The target, a bacterial DUF4258 domain-containing protein: MAIRYTIHARYKFDLLAQHGFPIREEQVVDVLLSPDTVIPQGDRFIAQKRISERHVLRVVYRKEEEDLIVITFYPGRRERYEGAL

The starting binder, a nanobody: QVQLQESGGGLVQPGGSLRLSCAASGFTFEDYEMSWVRQAPGEGREWVSSIDADGEFTYYADSVKGRFTIARDNVKNTLYLLMDSLKSDDTAVYYCARDDGDSFSGELDYWGQGTQVTVSS

Here is the predicted structure of the unmutated complex.
């Protein structure tokens, strides 16, 4: 199994760093391999995991055979995405 | 059917302002990153700005940073671009696009019809 990134997903590392919210590739890999939850979204999936006191990381990906293709990722506030309901 | 409809373009003088809107339908708007791209006559498409699905993070091309503001209203399914301090170089057709992660691939992008912005003295 390989984890591959679209051109957009690679660019997101730079965009988030410029926004003051740097995300490391190992964090994205960790979310994909050990998520808190996985949410289906049509032909895509969102892997989500807490990365700090206030934020989760949401990684949007698709499956191609045995590979995972990271489409995009973004941090989200825990209060928005970890609600009990 | 995915539909995106831009509006709010027009003719303005340098230094002027415009507010573009994009009405979205046919998909769950709040699940998708959205972008503005523009195309000046005789040029390729240029990425302008993007906003994450929940609106918390926004991104801008260097050429528009500090002058343009992207926003979204996930209740009204509407994307906005507030353009201030317009320059002649901003003259282009502006398109609203659903960003599927392969947004620079024609097969996976959904684009509106565009709205013309013309900045001239």

The site combines helical residues of the target, including His8, Lys12, Leu15, Leu16, His19 and Tyr81, with strand residues such as Arg44, Thr72 and Tyr74. It offers positive charges alongside nonpolar surface, and the starting nanobody meets it with all three CDR loops. Numbering runs sequentially along each chain and follows no antibody scheme. All structures and binding outcomes here come from a structure prediction model, and none has been measured experimentally.

The first candidate changes the binder's Glu33 to Leu and Asp102 to His, and computed binding goes down. In CDR1, Glu33 forms a salt bridge with target Lys12 and hydrogen bonds to His8 and Thr72, while Asp102 in CDR3 pairs with target Arg62. Both negative charges go at once and the model cannot place the variant reliably, so neither change can be singled out.

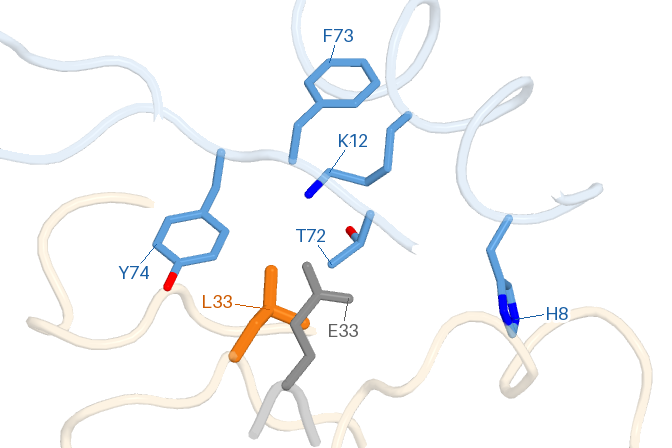
Glu33 to Leu, with the old side chain in gray, the new one in orange, and target His8, Lys12, Thr72 and Tyr74 in blue. Dashes in these pictures mark polar contacts in a single prediction; a bond that most other predictions lack is treated as absent in the text.

Changing Gly101 to Leu and Asp102 to Asn, both in CDR3, leaves predicted binding about level. The backbone hydrogen bond to target Thr6 and the salt bridge to Arg62 disappear, but the nanobody shifts, and its Asp31 and Asp99 pick up target Arg44. Those contacts may offset the losses. The starting design stays in place.

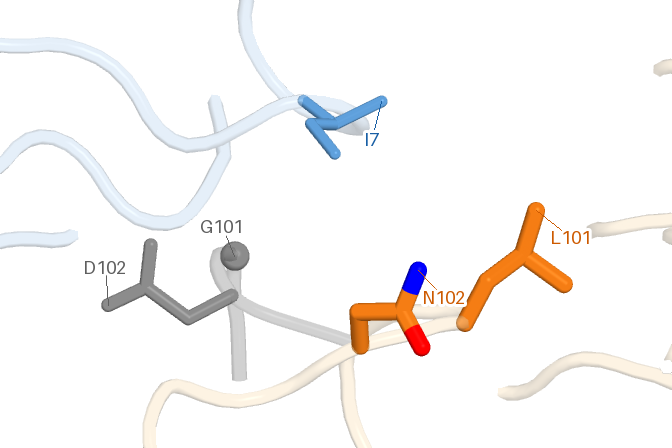
Gly101 to Leu and Asp102 to Asn near target Ile7, with the old binder laid onto the new pose.

Glu33 to Arg, on its own, brings a large predicted loss. There is no dependable pose to inspect, but a long, positive side chain replaces the acid that pairs with target Lys12, so repulsion and crowding are plausible causes.

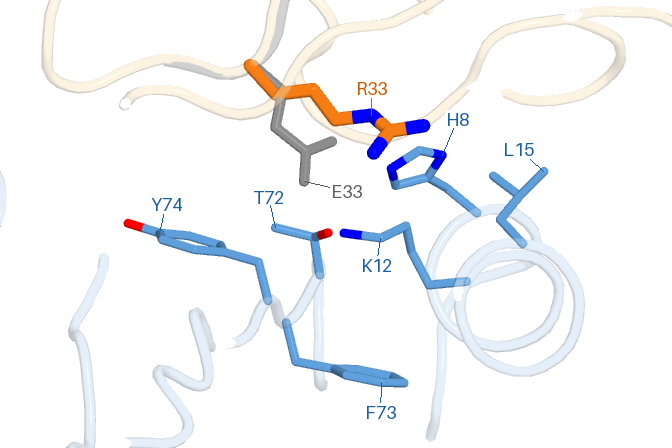
Glu33 to Arg, laid onto the earlier pose beside target His8, Lys12, Leu15 and Thr72.

With Glu33 to Trp and Tyr59 to Gly, the nanobody is less likely to bind, by the model. Tyr59 in CDR2 normally lies against Lys12, Leu15 and Leu16 on the target helix, and glycine has no side chain to cover them. The acid at 33 is gone too, and the unsettled pose does not tell us which matters more.

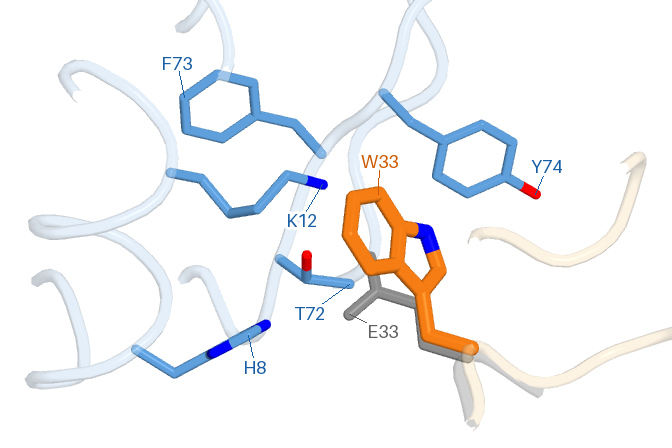
Glu33 to Trp, laid onto the earlier pose near target His8, Lys12, Thr72 and Tyr74.

Pairing Glu33 to Trp with Gly101 to Thr makes little difference to computed binding. The nanobody docks differently, with both new side chains against target Tyr74 in place of the old polar contacts. This looks like an alternative arrangement, so it says little about whether tryptophan fits the original one. Neither change is kept.

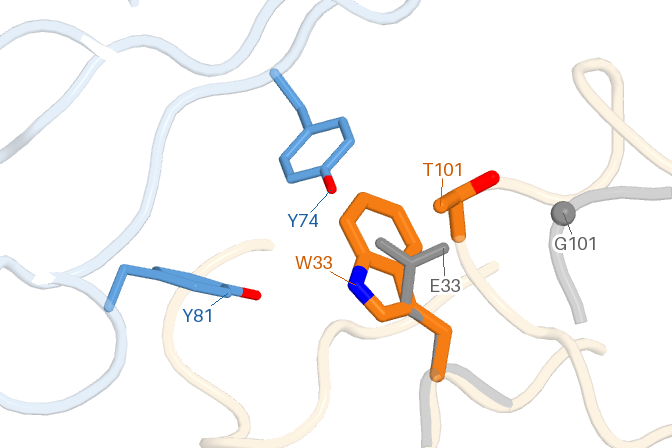
Glu33 to Trp and Gly101 to Thr with target Tyr74 and Tyr81, the old binder laid onto the new pose.

Glu33 to Gln is predicted to diminish binding. Glutamine has nearly the shape of glutamate and can still hydrogen bond, yet the model no longer settles on a pose. That points to the negative charge, and its pairing with target Lys12, as an important part of what Glu33 supplies.

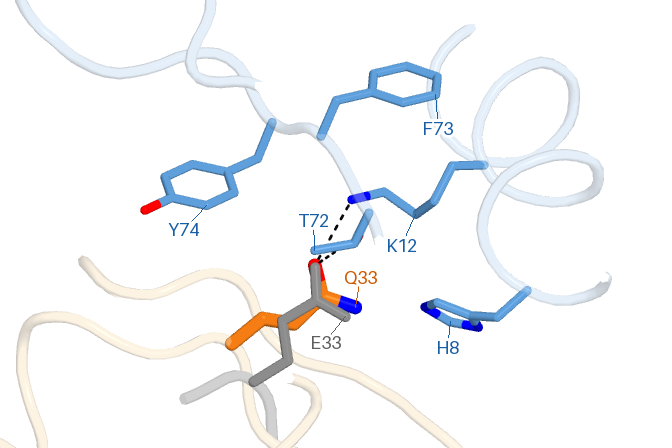
Glu33 to Gln beside target His8, Lys12, Thr72 and Tyr74.

Next door in CDR1, Tyr32 to Pro gives a predicted loss. The tyrosine only grazes target Arg44, and proline makes no lasting contact, but over in CDR2 the hydrogen bond from Asp54 to target Tyr81 is lost. Proline's restricted backbone may disturb how the loops sit.

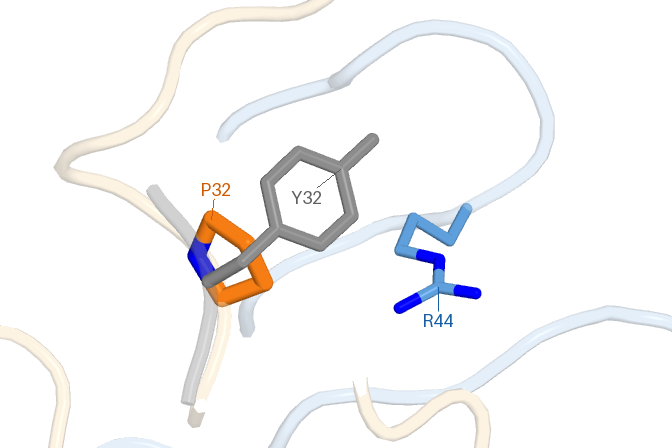
Tyr32 to Pro near target Arg44.

Computed binding falls when Asp54 is changed to Leu. The aspartate rests against target Arg80 and Tyr81 and hydrogen bonds to the tyrosine. The variant's placement is uncertain, but a leucine side chain can neither make that bond nor complement the nearby arginine, which probably explains the result.

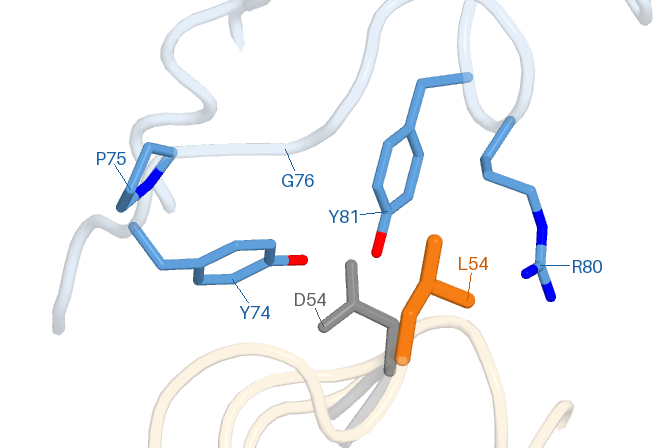
Asp54 to Leu with target Tyr74, Arg80 and Tyr81.

Phe57 to Ile makes the nanobody much less likely to bind, by the model. This CDR2 ring sits among target Leu16, His19, Phe21 and Pro75, a largely nonpolar patch. Isoleucine is also hydrophobic but yields no convincing complex, suggesting that the patch needs the reach and flat face of the ring.

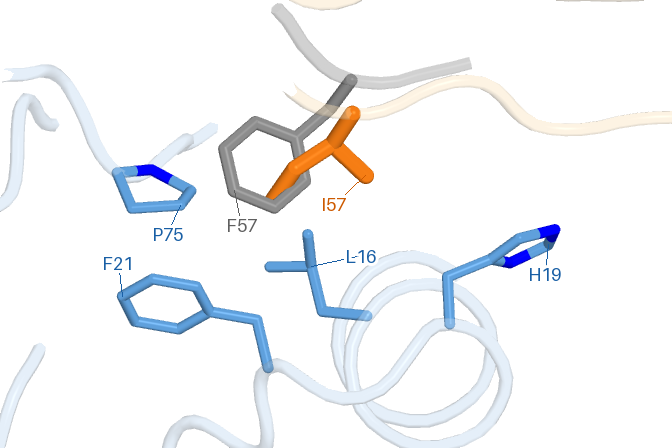
Phe57 to Ile among target Leu16, His19, Phe21 and Pro75.

A candidate combining Asp54 to Ile and Tyr59 to Trp shows a steep predicted loss. It removes the side chain that hydrogen bonds to target Tyr81 and enlarges the ring facing Lys12, Leu15 and Leu16. Either could hurt, and no trustworthy pose emerges to distinguish them.

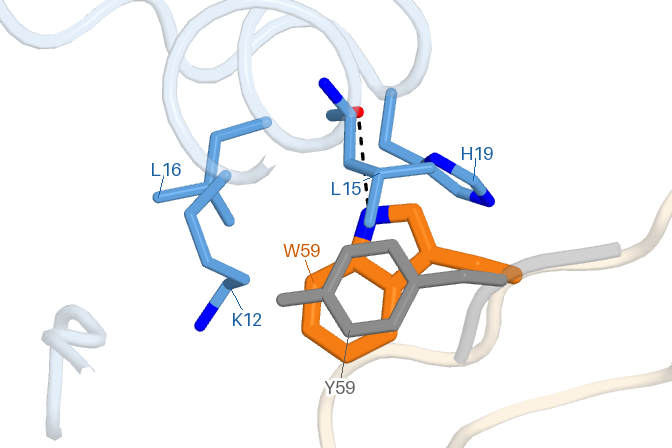
Tyr59 to Trp beside target Lys12, Leu15, Leu16 and His19.

Asp99 to Val, in CDR3, is predicted to boost binding. The aspartate hardly reaches target His8, whereas valine packs against it and makes a backbone hydrogen bond to target Arg44. A small nonpolar side chain may suit this spot better than a charge without a partner. The binder's Asp102 loses its salt bridge to target Arg62, so that pairing appears dispensable. This becomes the best design so far, and Val99 is carried forward.

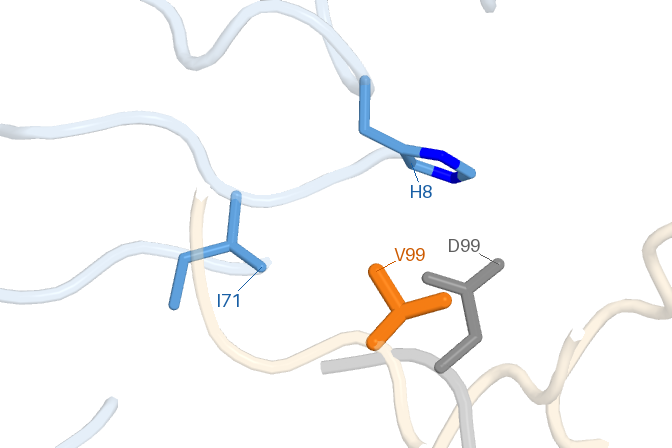
Asp99 to Val with target His8 and Ile71.

On that background, Asp54 to Leu with Ser105 to Tyr sends computed binding sharply down. Leu54 still touches target Arg80 and Tyr81 but lacks the hydrogen bond, and Tyr105 in CDR3 gives up the serine's faint contact with target Ile7. The binder's Phe57 also slips off target His19. This fits the earlier result for Leu54, though Tyr105 may add to the damage.

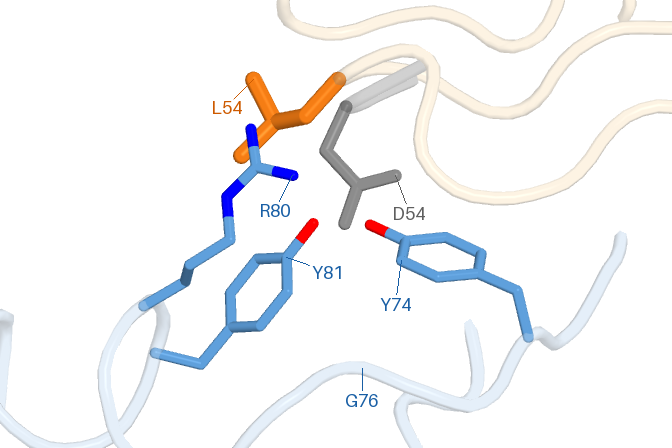
Asp54 to Leu near target Tyr74, Gly76, Arg80 and Tyr81.

Asp54 to Leu together with Asp100 to Leu is also a large predicted loss. Asp100 in CDR3 forms a salt bridge with target Arg44, so this candidate strips polar contacts from separate loops, and the model cannot dock it with confidence. The cost of losing Asp100 alone remains unknown.

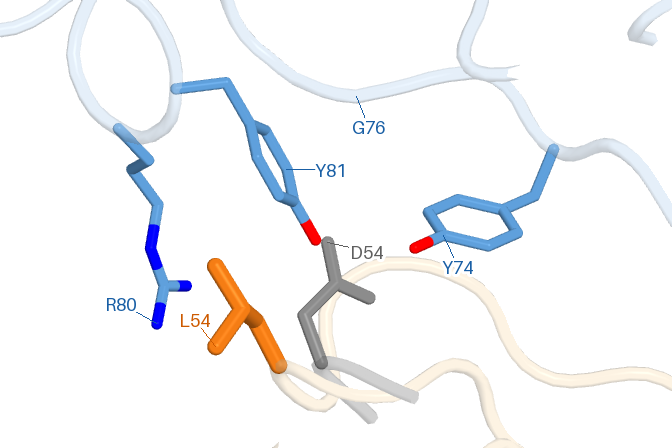
Asp54 to Leu beside target Tyr74, Arg80 and Tyr81.

Changing Glu33 to Trp and Asp52 to Ile is predicted to diminish binding greatly. Both acids form salt bridges with target Lys12, and Asp52 in CDR2 also leans on target Tyr74. No clear pose results, perhaps because the lysine would face bulky nonpolar groups with its charge unanswered.

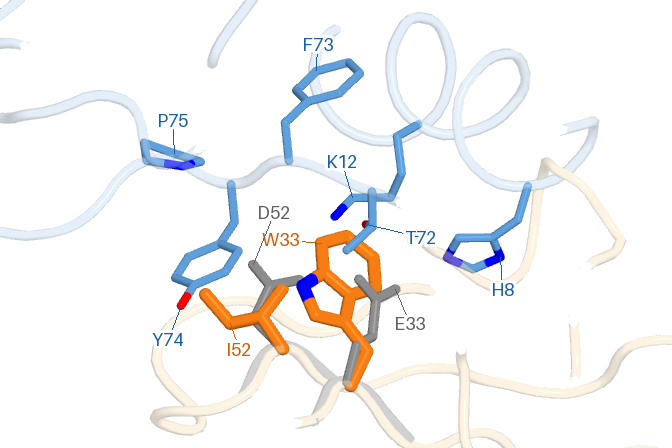
Glu33 to Trp and Asp52 to Ile, laid onto the earlier pose with target His8, Lys12, Thr72 and Tyr74.

Ser103 to Pro lowers computed binding by a wide margin. The serine has no persistent contact with the target and the variant has no reliable placement, so contacts do not explain this. Proline may prevent CDR3 from taking the shape its neighbours need.

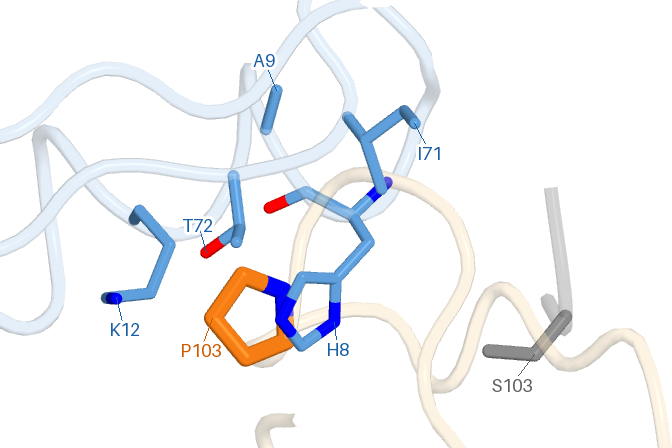
Ser103 to Pro, laid onto the earlier pose near target His8, Lys12, Ile71 and Thr72.

Predicted binding holds about steady with Gly101 to Ser and Phe104 to His. Where the glycine only brushes the target, Ser101 makes a backbone hydrogen bond to Thr6. At 104, packing against target Ile7 and His8 gives way to a hydrogen bond with His8 and contact with Tyr11. The exchange seems roughly even and is not kept.

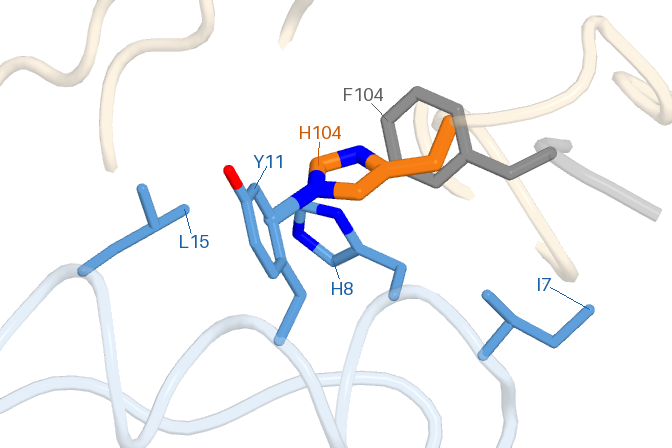
Phe104 to His with target Ile7, His8, Tyr11 and Leu15.

Ser105 to Thr leaves computed binding essentially unchanged. Either side chain just skims target Ile7, so the extra methyl group seems to have little to do, although the binder's Glu33 gains packing against target Thr72. The best design so far keeps its serine.

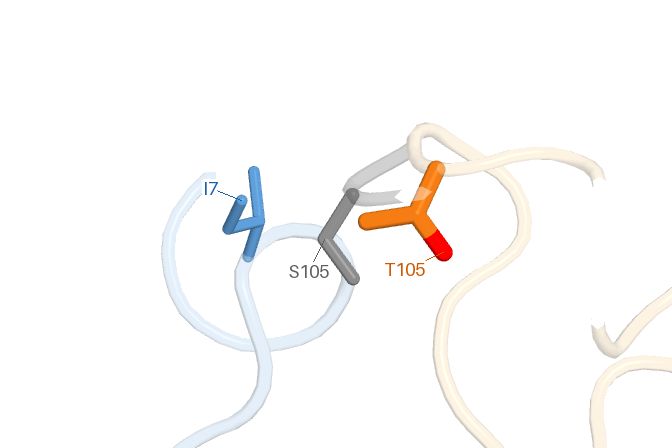
Ser105 to Thr near target Ile7.

Ala53 to Pro combined with Ser105 to Thr gives a predicted gain, and both are kept. In CDR2, the alanine scarcely meets target Tyr74, while the proline ring packs against it and may also steady the loop between Asp52 and Asp54. Thr105 makes no lasting contact and is neutral alone, so Pro53 probably deserves the credit.

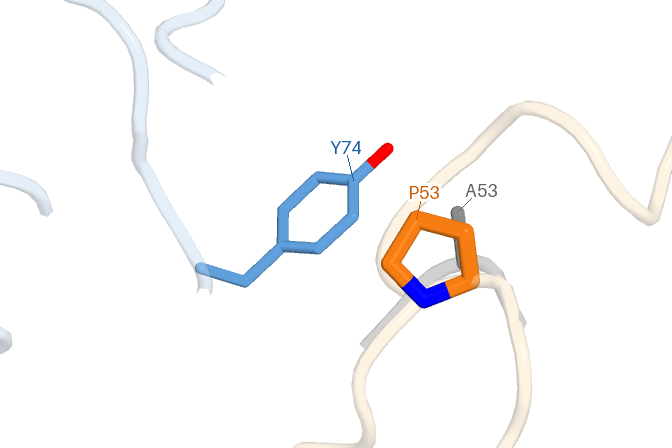
Ala53 to Pro beside target Tyr74.

The best design overall carries Ala53 to Pro, Asp99 to Val and Ser105 to Thr. By the model it is far more likely to bind than the start, though its predicted interface is only moderately confident.

Its sequence: QVQLQESGGGLVQPGGSLRLSCAASGFTFEDYEMSWVRQAPGEGREWVSSIDPDGEFTYYADSVKGRFTIARDNVKNTLYLLMDSLKSDDTAVYYCARVDGDSFTGELDYWGQGTQVTVSS

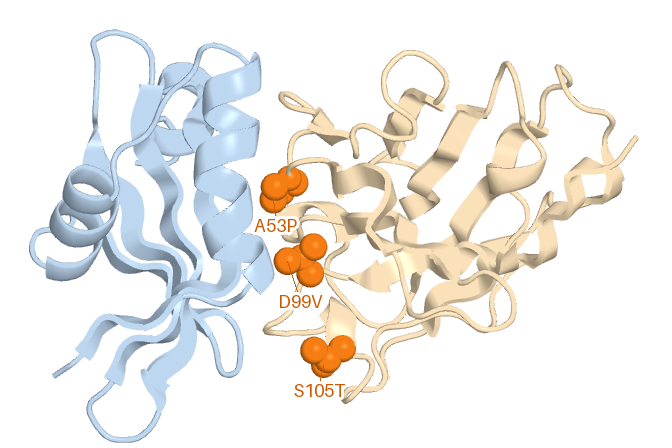
The whole final complex, with the target in pale blue, the binder in pale orange and the side chains that differ from the start as orange spheres.

For this target, the predictions favor acids facing its basic and polar residues. The best supported are the binder's Glu33, at target Lys12, His8 and Thr72, and Asp54, at target Arg80 and Tyr81. The binder's Asp52 and Asp100 pair with target Lys12 and Arg44 respectively, though neither is tested alone. Along the target helix the predictions favor aromatic rings, most clearly Phe57 in the patch around target Leu16 and Phe21, with Tyr59 alongside. They also favor compact nonpolar residues where contact is otherwise slight: Val99 against target His8 and Pro53 against target Tyr74.

Binder positions 101, 102 and 104 appear more tolerant, and 105 accepts serine or threonine. To preserve this pose, the predictions argue against neutralizing or reversing the charge at 33, putting a hydrophobic side chain at 54, trading the ring at 57 for a branched chain, or placing proline at 32 or 103.